Changes to a nanobody modelled against a DUF2442 domain-containing protein

The target was a DUF2442 domain-containing protein from unclassified Gammaproteobacteria.

Target sequence: MIAKVQDLKISASHEGIAEVLLTIKHDNGGLTQVPLDYFAITSLMESCQVESIEGIVGTEWDKVRDAIESSHNR

Starting nanobody (the binder), numbered sequentially: QVQLQESGGGLVQAGGSLRLSCAASGRSVGDLFFGWFRQAPGKEREFVATILMKFDFTYYTDSVKGRFTISRDNAKNTVYLQMNSLKPDDTAVYYCAAIGRERDSGGRLVRKTYWGQGTQVTVSS

The two are predicted to dock like this:
């Protein structure tokens, strides 16, 4: 089994902007936090073909990584 | 650059409703995240809600879920915040923000946030 998105969280920074933080669950039960900028979120939602953010729960890490890479071209 | 103008604030009784508008102008508005933030006197600015202009992505802070709805009109480049069941604790200056990226002089993408001037919302008990 490969690492998957377990949960996501939006929080406000002191600068007054929302940040998205993914919780990735690995096969060994370990958790990793991955911050996304808004462009990475856009690329991820396009790649998953979802209209709501909740639809990215369960997405494999490879898809998240590829979306982050693709966001650099936006 | 992006310029933002909020409107729709005012005085309302508890339990009432208001709709805030944020009109955006300038280049590169179609790929931006838009958000509403608020700041009560003596408190730090806090996140309220966010929307992508391209997708039906929305997210709300817990204290407004079920009461506030963020929406957009892409033809008018405008984002809205429908605020229902207002409480005195919702009293604040409400700010619209747009978040994007720009390349700096070295070609690196850096985050850029654009803020409106704010609109006052006052909820009387």
């Amino acid at each position: 089994m490969i690492a998957k998105v377990q949960d996501l969280k939006i929080s406000a920074s002191h600068e007054g902007i929302a940040e998205v933080l993914l919780t990735i669950k690995h096969d060994n039960g370990g958790l990793t936090q991955v911050p996304l900028d808004y462009f990475a979120i856009t690329s991820l939602m396009e790649s998953c073909q979802v209209e709501s953010i909740e639809g990215i729960v369960g997405t494999e890490w490879d898809k998240v990584r590829d979306a982050i890479e693709s966001s650099h071209n936006r | 650059q992006v310029q933002l103008q909020e409107s729709g604030g005012g005085l309302v009784q508890a339990g009432g409703s208001l709709r805030l508008s944020c009109a955006a102008s300038g280049r590169s508005v179609g790929d931006l995240f838009f958000g509403w933030f608020r700041q009560a006197p003596g408190k730090e600015r806090e996140f309220v809600a966010t929307i992508l202009m391209k997708f039906d992505f929305t997210y709300y802070t817990d204290s407004v879920k079920g009461r506030f709805t963020i929406s957009r009109d892409n033809a008018k480049n405008t984002v809205y915040l429908q605020m229902n069941s207002l409480k005195p604790d919702d009293t604040a200056v409400y700010y619209c923000a747009a978040i994007g990226r720009e390349r700096d002089s070295g070609g690196r993408l850096v985050r850029k946030t654009y803020w409106g001037q704010g609109t006052q919302v006052t909820v009387s008990s």

All structures and outcomes below were computed by structure prediction, and none has been tested experimentally.

The first design introduced Leu52Asp/Phe55Trp/Arg101Thr/Leu109Phe into CDR2 and CDR3 of the starting binder, and the modelled interface deteriorated. Neither sequence could be placed reliably on the target, so no contacts explained the difference.

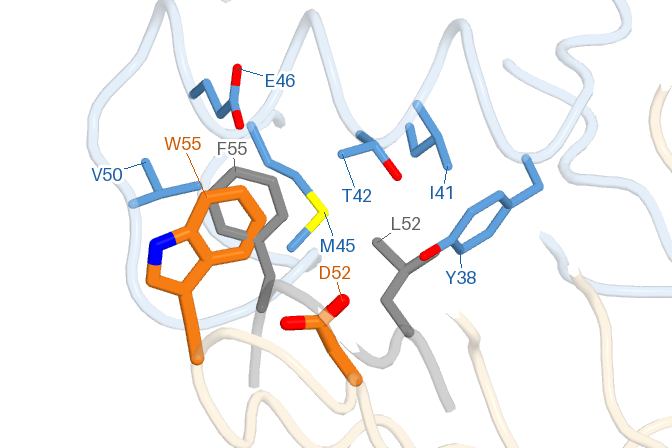
Phe55Trp and Leu52Asp near target Tyr38, Ile41 and Met45, with old side chains in gray, new ones in orange and target residues in blue. The close-ups each come from a single predicted structure, whose polar contacts are dashed; the text follows the consensus of the predictions, so the two can differ.

With Asp31Ile/Phe33Ile/Ile99Gly/Thr113Ala, in CDR1 and CDR3, the modelled interface deteriorated. The changes removed a charge and shrank several side chains, but the position of the binder stayed uncertain.

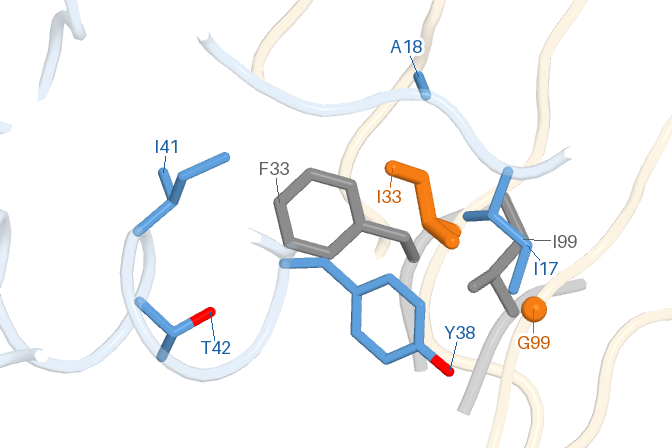
Phe33Ile and Ile99Gly near target Ile17, Ala18 and Tyr38.

Ile99Lys/Arg101Tyr made the modelled interface worse. This pair moved a positive charge within CDR3 and added an aromatic ring, without producing a dependable pose.

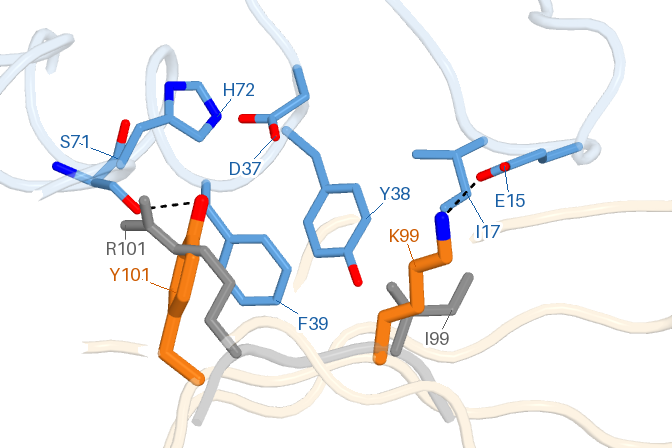
Arg101Tyr and Ile99Lys near target Ile17, Tyr38 and Phe39, with the parent overlaid on the new pose.

The modelled interface deteriorated with Lys54Phe/Gly100Phe/Arg111Ser/Thr113Ile. Making CDR2 and CDR3 more hydrophobic and less positive in this way left the docking unresolved.

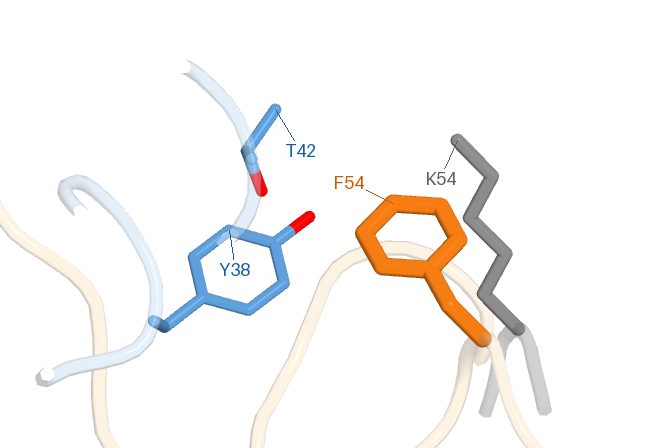
Lys54Phe near target Tyr38 and Thr42, with the parent overlaid on the new pose.

Phe33Leu/Lys54Arg, in CDR1 and CDR2, gave a poorer modelled interface. These conservative changes yielded no trustworthy contacts either, and the starting sequence remained the parent.

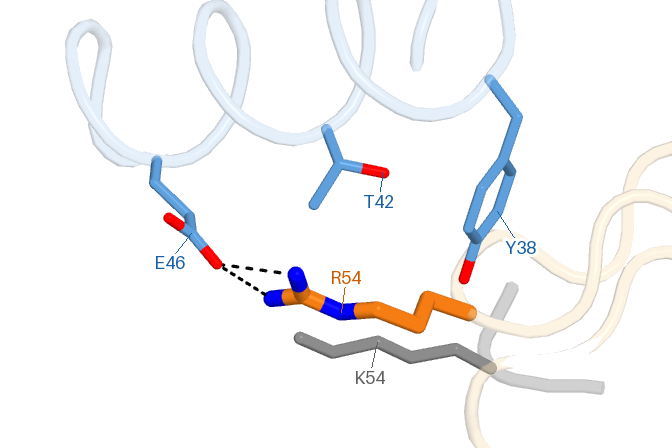
Lys54Arg near target Tyr38, Thr42 and Glu46, with the parent overlaid on the new pose.

With Phe55Val/Asp56Pro in CDR2, the modelled interface improved greatly. The binder now had a defined pose, with Val55 against Thr42, Met45 and Glu46 of a target helix, and Pro56 against target Met45 and Glu51. Proline may have stiffened the loop while removing a negative charge from beside a glutamate, and the compact valine may have fitted the helix more easily than phenylalanine. Their contributions were not separated, and both were carried forward.

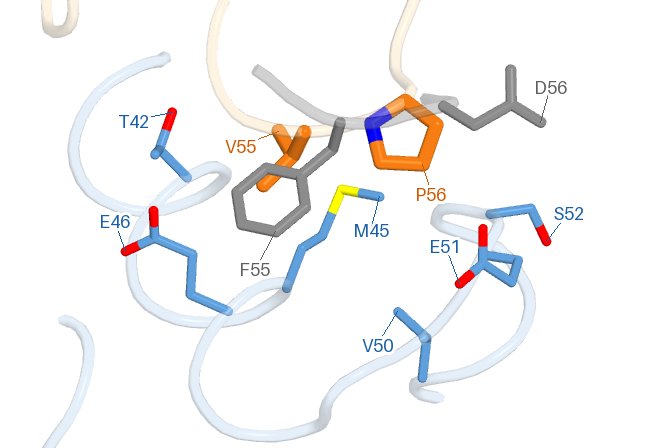
Phe55Val and Asp56Pro near target Thr42, Met45, Glu46 and Glu51.

Phe33Val/Tyr59Val improved the modelled interface and became the parent. In CDR1, Phe33 had touched target Tyr38 and Phe39, whereas Val33 touched only Tyr38. In CDR2, Tyr59 had covered target Ile10, Ser11, Ala12 and Ala18, whereas Val59 reached only Ala18. Elsewhere, binder Phe37, Lys54 and Phe57 gained contact with target Glu15, Glu46 and Tyr38, respectively, although binder Leu109 left target Asn73. The smaller side chains perhaps let neighboring residues settle closer.

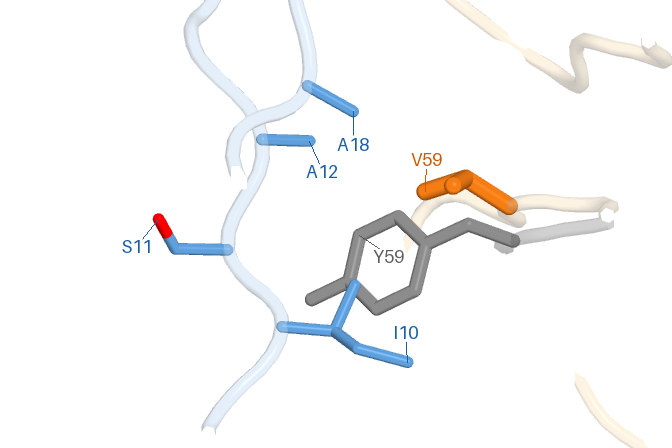
Tyr59Val near target Ile10, Ser11, Ala12 and Ala18.

The CDR2 changes Leu52Ile/Pro56Met caused the modelled interface to deteriorate. Binder Ile52 met target Tyr38 and Ile41 as leucine had, but Met56 only grazed target Met45, Glu51 and Ser52, where proline had rested against Met45 and Glu51. Binder Lys54 also lost target Glu46, and binder Phe57 lost target Met45. This suggested that proline helped shape the loop, though the isoleucine could have contributed to the decline.

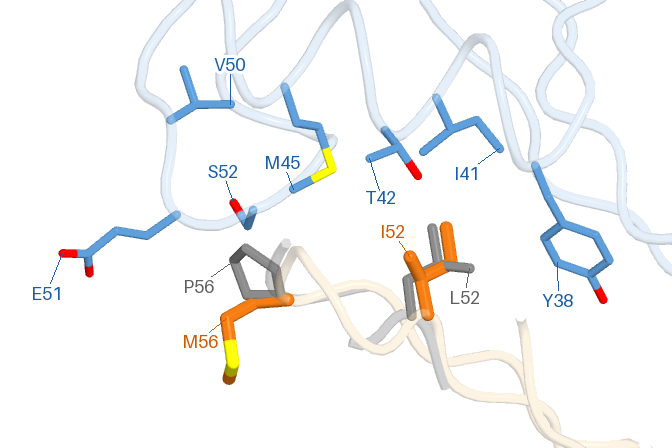
Leu52Ile and Pro56Met near target Tyr38, Ile41, Met45 and Glu51.

Phe57Val/Leu109His led to a large deterioration of the modelled interface, and the pose became unreliable. In the parent, Phe57 of CDR2 had occupied a hydrophobic patch formed by target Ile10, Val20, Tyr38, Ile41, Met45 and Ile53, while Leu109 of CDR3 had only brushed the target's C-terminus. The likelier cause was therefore that valine was too small to fill the patch.

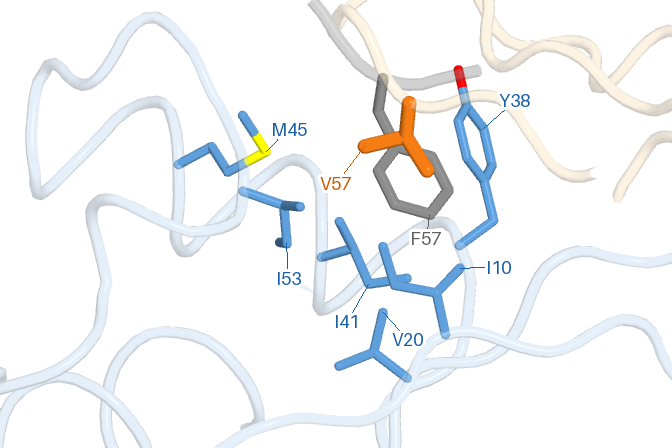
Phe57Val near target Ile10, Val20, Tyr38, Ile41, Met45 and Ile53.

Under Val33Ile/Val55Phe the modelled interface deteriorated sharply. Binder Ile33 added target Phe39 to its contact with Tyr38, and Phe55 had the same partners as valine. Binder Lys54 even formed a salt bridge with target Glu46. However, binder Phe37, Leu52 and Pro56 lost target Glu15, Ile41 and Met45, respectively. The extra bulk may have displaced these neighbors, outweighing the new contacts.

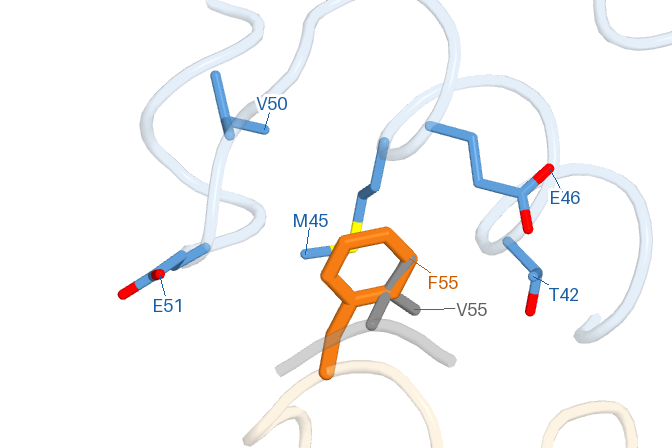
Val55Phe near target Thr42, Met45 and Glu46.

Thr50Ser/Phe57Lys, both in CDR2, left the modelled interface far worse, with no credible pose. Binder Thr50 had both touched and hydrogen-bonded to target Tyr38, and serine retained the hydroxyl but lacked the methyl group. Lysine put a charge where Phe57 had met the hydrophobic patch, which was probably costly. Both designs that replaced this phenylalanine lost the pose, although each carried a second change.

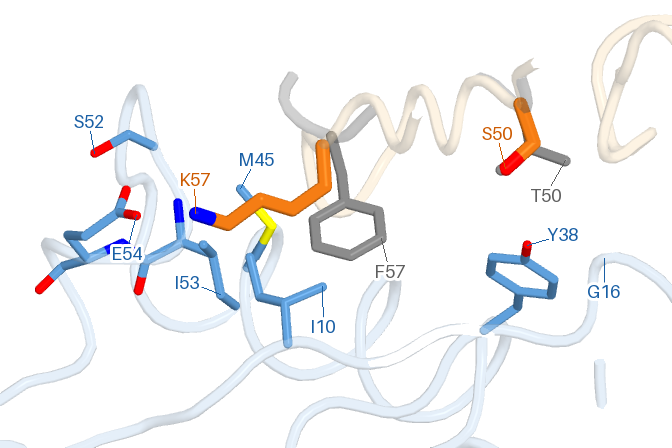
Phe57Lys and Thr50Ser near target Ile10, Tyr38, Met45 and Ile53, overlaid on the parent's pose.

The design with Asp31Asn/Arg101Leu showed a marked deterioration of the modelled interface and could not be docked with confidence. In the parent, Asp31 of CDR1 had formed a salt bridge with target Arg74. Arg101 of CDR3 had lain against target Phe39 and hydrogen-bonded to the backbone of Ser71 and Arg74. Removing both polar links to the target's C-terminus at once may have destabilized the pose.

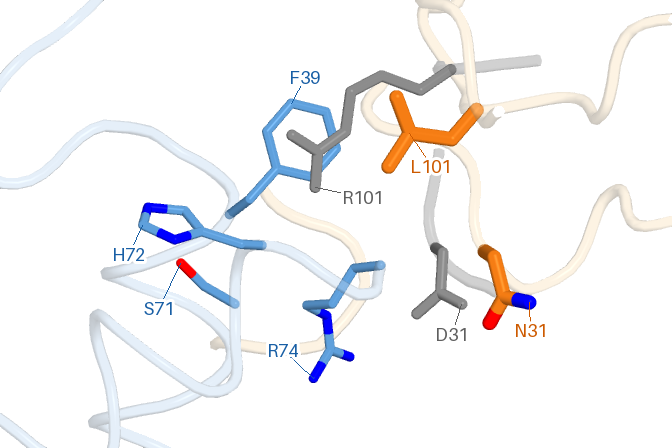
Arg101Leu and Asp31Asn near target Phe39, Ser71 and Arg74, overlaid on the parent's pose.

The modelled interface improved with Ile99Lys/Lys112Trp in CDR3. Neither original residue had touched the target consistently. Lys99 now lay against target Ile17, while Trp112 covered target Gly16 and Ile17 and hydrogen-bonded to the backbone of Glu15. Tryptophan plausibly suited this exposed turn by offering both a broad surface and a hydrogen-bond donor. Binder Val33 and Thr50 gained target Phe39 and Gly16, respectively, while the losses included the salt bridge of binder Asp31. Both changes were kept.

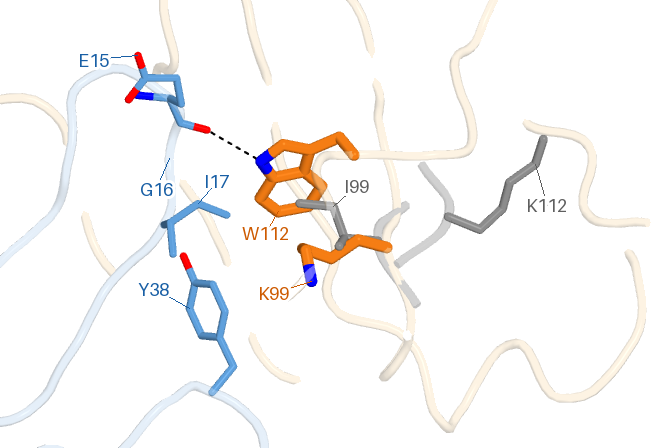
Lys112Trp and Ile99Lys near target Glu15, Gly16 and Ile17, with the parent overlaid on the new pose.

After Val29Ser/Arg101Tyr, the modelled interface deteriorated substantially. Binder position 29, in CDR1, made no stable contact before or after. Tyr101 touched target Phe39 and Thr42, but lacked the arginine's contact with Arg74 and its hydrogen bond to the Ser71 backbone. Binder Val33 lost target Phe39, and binder Thr50 exchanged its hydrogen bond to target Tyr38 for one to the Gly16 backbone, suggesting a shift in the pose.

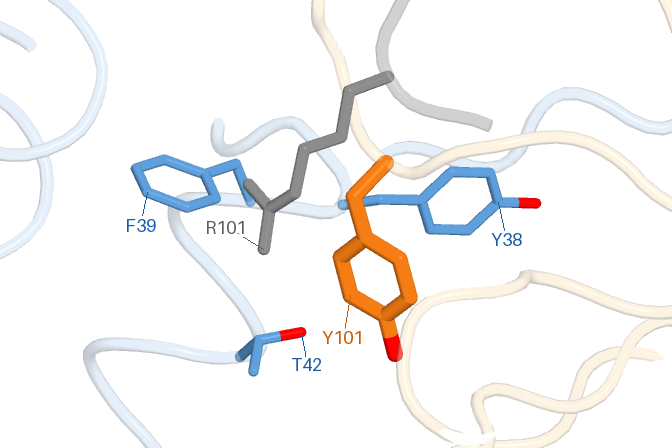
Arg101Tyr near target Tyr38, Phe39 and Thr42, with the parent overlaid on the new pose.

Val33Ile/Val55Asn/Lys99Ser/Leu109Ile made the modelled interface much poorer. Binder Ile33 had the same partners as valine, but Asn55 lost target Thr42, Ser99 no longer reached target Ile17, and Ile109 lost target Tyr38. Binder Pro56 also came away from target Met45 and Glu51. A new salt bridge between binder Arg111 and target Glu15 apparently did not offset this widespread loss of packing.

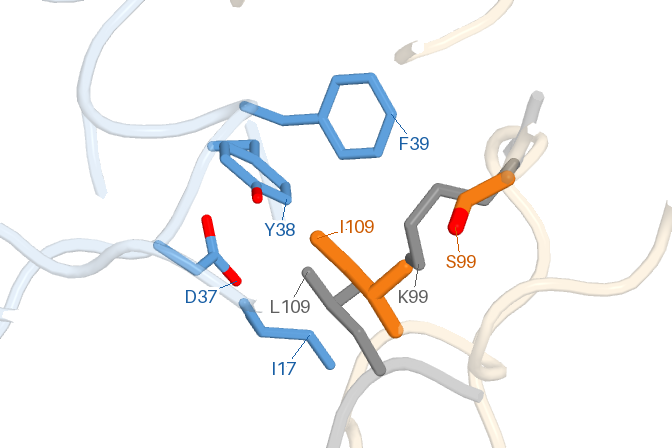
Leu109Ile and Lys99Ser near target Ile17, Asp37, Tyr38 and Phe39.

A large deterioration of the modelled interface followed Arg101Tyr/Gly106Ser in CDR3. Binder position 106 remained out of steady contact. Tyr101 stayed on target Phe39 and hydrogen-bonded to Thr42 instead of the Ser71 backbone. Again, binder Val33 lost target Phe39, and binder Thr50 lost its hydrogen bond to target Tyr38.

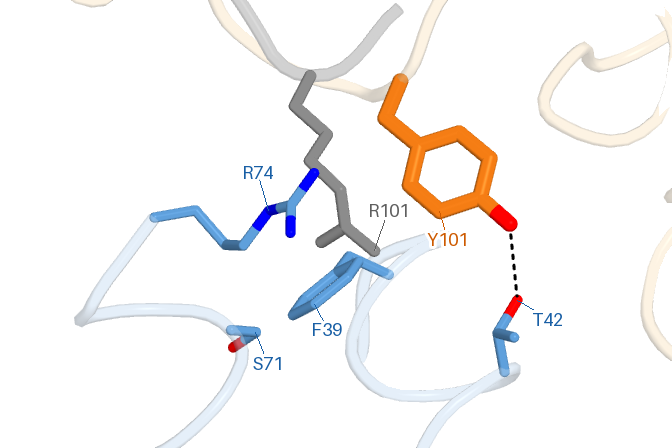
Arg101Tyr near target Phe39, Thr42, Ser71 and Arg74.

With Ser28Ile/Arg101Tyr, the modelled interface deteriorated steeply. Position 28 in CDR1 made no lasting contact, and Tyr101 rested on target Tyr38 and Phe39, without the arginine's links to Ser71 and Arg74. The same losses recurred at binder Val33 and Thr50. Their appearance with three different companion changes implicated the tyrosine, at least in this parent.

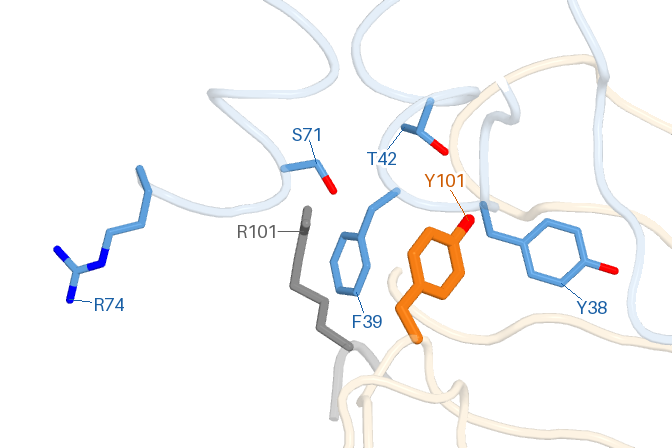
Arg101Tyr near target Tyr38, Phe39, Ser71 and Arg74.

Thr50Phe/Leu52Val in CDR2 produced a far worse modelled interface. Binder Phe50 touched target Ala18, giving up threonine's contact with Gly16 and its hydrogen bond to Tyr38. The shorter Val52 only skimmed target Tyr38 and Thr42, whereas leucine had sat against Tyr38 and Ile41. Binder Val33, Lys99 and Arg101 lost interactions too, as if loosening the hold on target Tyr38 had unsettled the other loops.

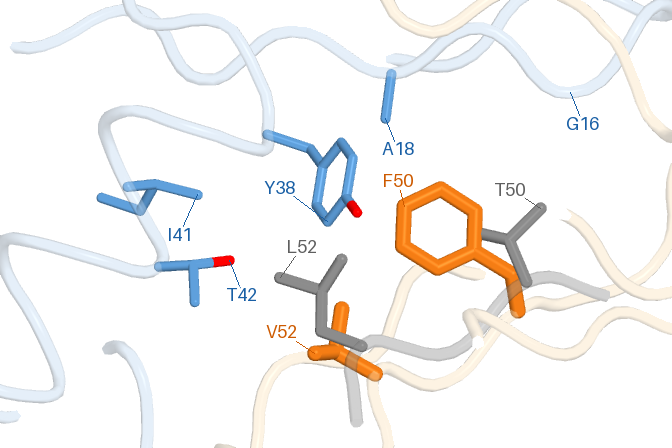
Thr50Phe and Leu52Val near target Gly16, Ala18, Tyr38 and Ile41.

Asp31Ile/Met53Trp/Arg101Tyr/Val110Lys, spanning all three CDRs, improved the modelled interface and was retained. Binder Asp31 had only brushed target Phe39, and none of Ile31, Trp53 or Lys110 made steady contact. Tyr101 kept target Phe39 but lost Ser71 and Arg74, and binder Val33 and Lys99 lost target Phe39 and Ile17, respectively. This time, however, binder Thr50 kept its hydrogen bond to target Tyr38, binder Leu32 gained target Tyr38 and Phe39, and binder Lys54 formed a salt bridge with target Glu46. The companion changes may have reshaped the loops to accommodate the tyrosine, but the contacts did not reveal which mattered.

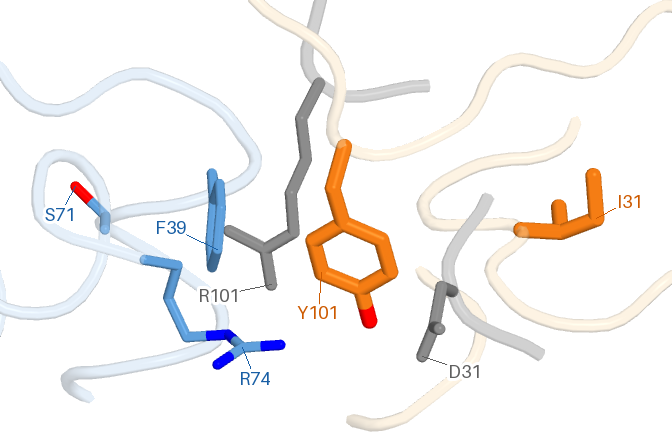
Arg101Tyr and Asp31Ile near target Phe39, Ser71 and Arg74.

This design was the best overall, with a confidently modelled interface that was greatly improved over the start. It carried Asp31Ile/Phe33Val/Met53Trp/Phe55Val/Asp56Pro/Tyr59Val/Ile99Lys/Arg101Tyr/Val110Lys/Lys112Trp.

Final binder sequence: QVQLQESGGGLVQAGGSLRLSCAASGRSVGILVFGWFRQAPGKEREFVATILWKVPFTVYTDSVKGRFTISRDNAKNTVYLQMNSLKPDDTAVYYCAAKGYERDSGGRLKRWTYWGQGTQVTVSS

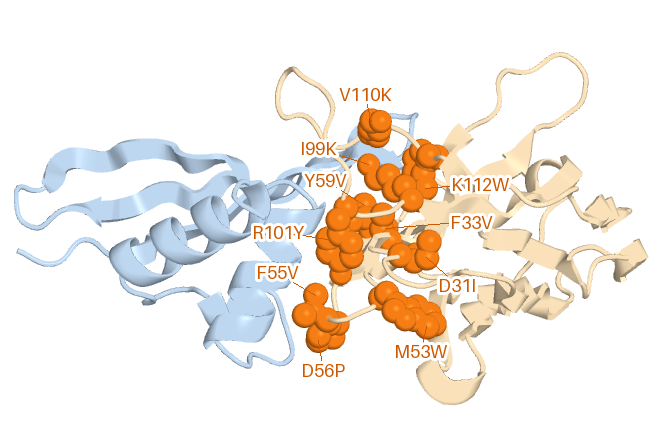
The whole final complex, with the target in pale blue, the binder in pale orange and side chains that differ from the start as orange spheres.

Taken together, the predictions favored a hydrophobic interface centered on the target helix bearing Tyr38, Phe39, Ile41 and Met45. In CDR2, they favored a large aromatic at position 57 to fill the adjoining patch, leucine at 52, threonine at 50 for its hydrogen bond to target Tyr38, and a compact valine and proline at 55 and 56. Small valines at binder positions 33 and 59 were favored as a pair, and binder Leu32, Lys99, Tyr101 and Leu109 completed the packing around target Tyr38 and Phe39.

At the rim, the best model paired binder Lys54, Arg103 and Arg111 with target Glu46, Asp37 and Glu15, respectively, and Arg103 also hydrogen-bonded to target Ser71. Framework Phe47 and CDR3 Trp112 formed hydrogen bonds to the backbone of the target turn at His14 and Glu15.

Although no change was tested alone, the predictions disfavored designs with a small or charged residue at binder position 57, a bulky or polar one at 55, isoleucine at 33, or replacements for Thr50, Leu52 or Pro56. Replacing binder Arg101 was favored only as tyrosine, in the design where Thr50 kept its hydrogen bond and Leu32 joined the interface. Added salt bridges did not rescue designs that lost the central packing.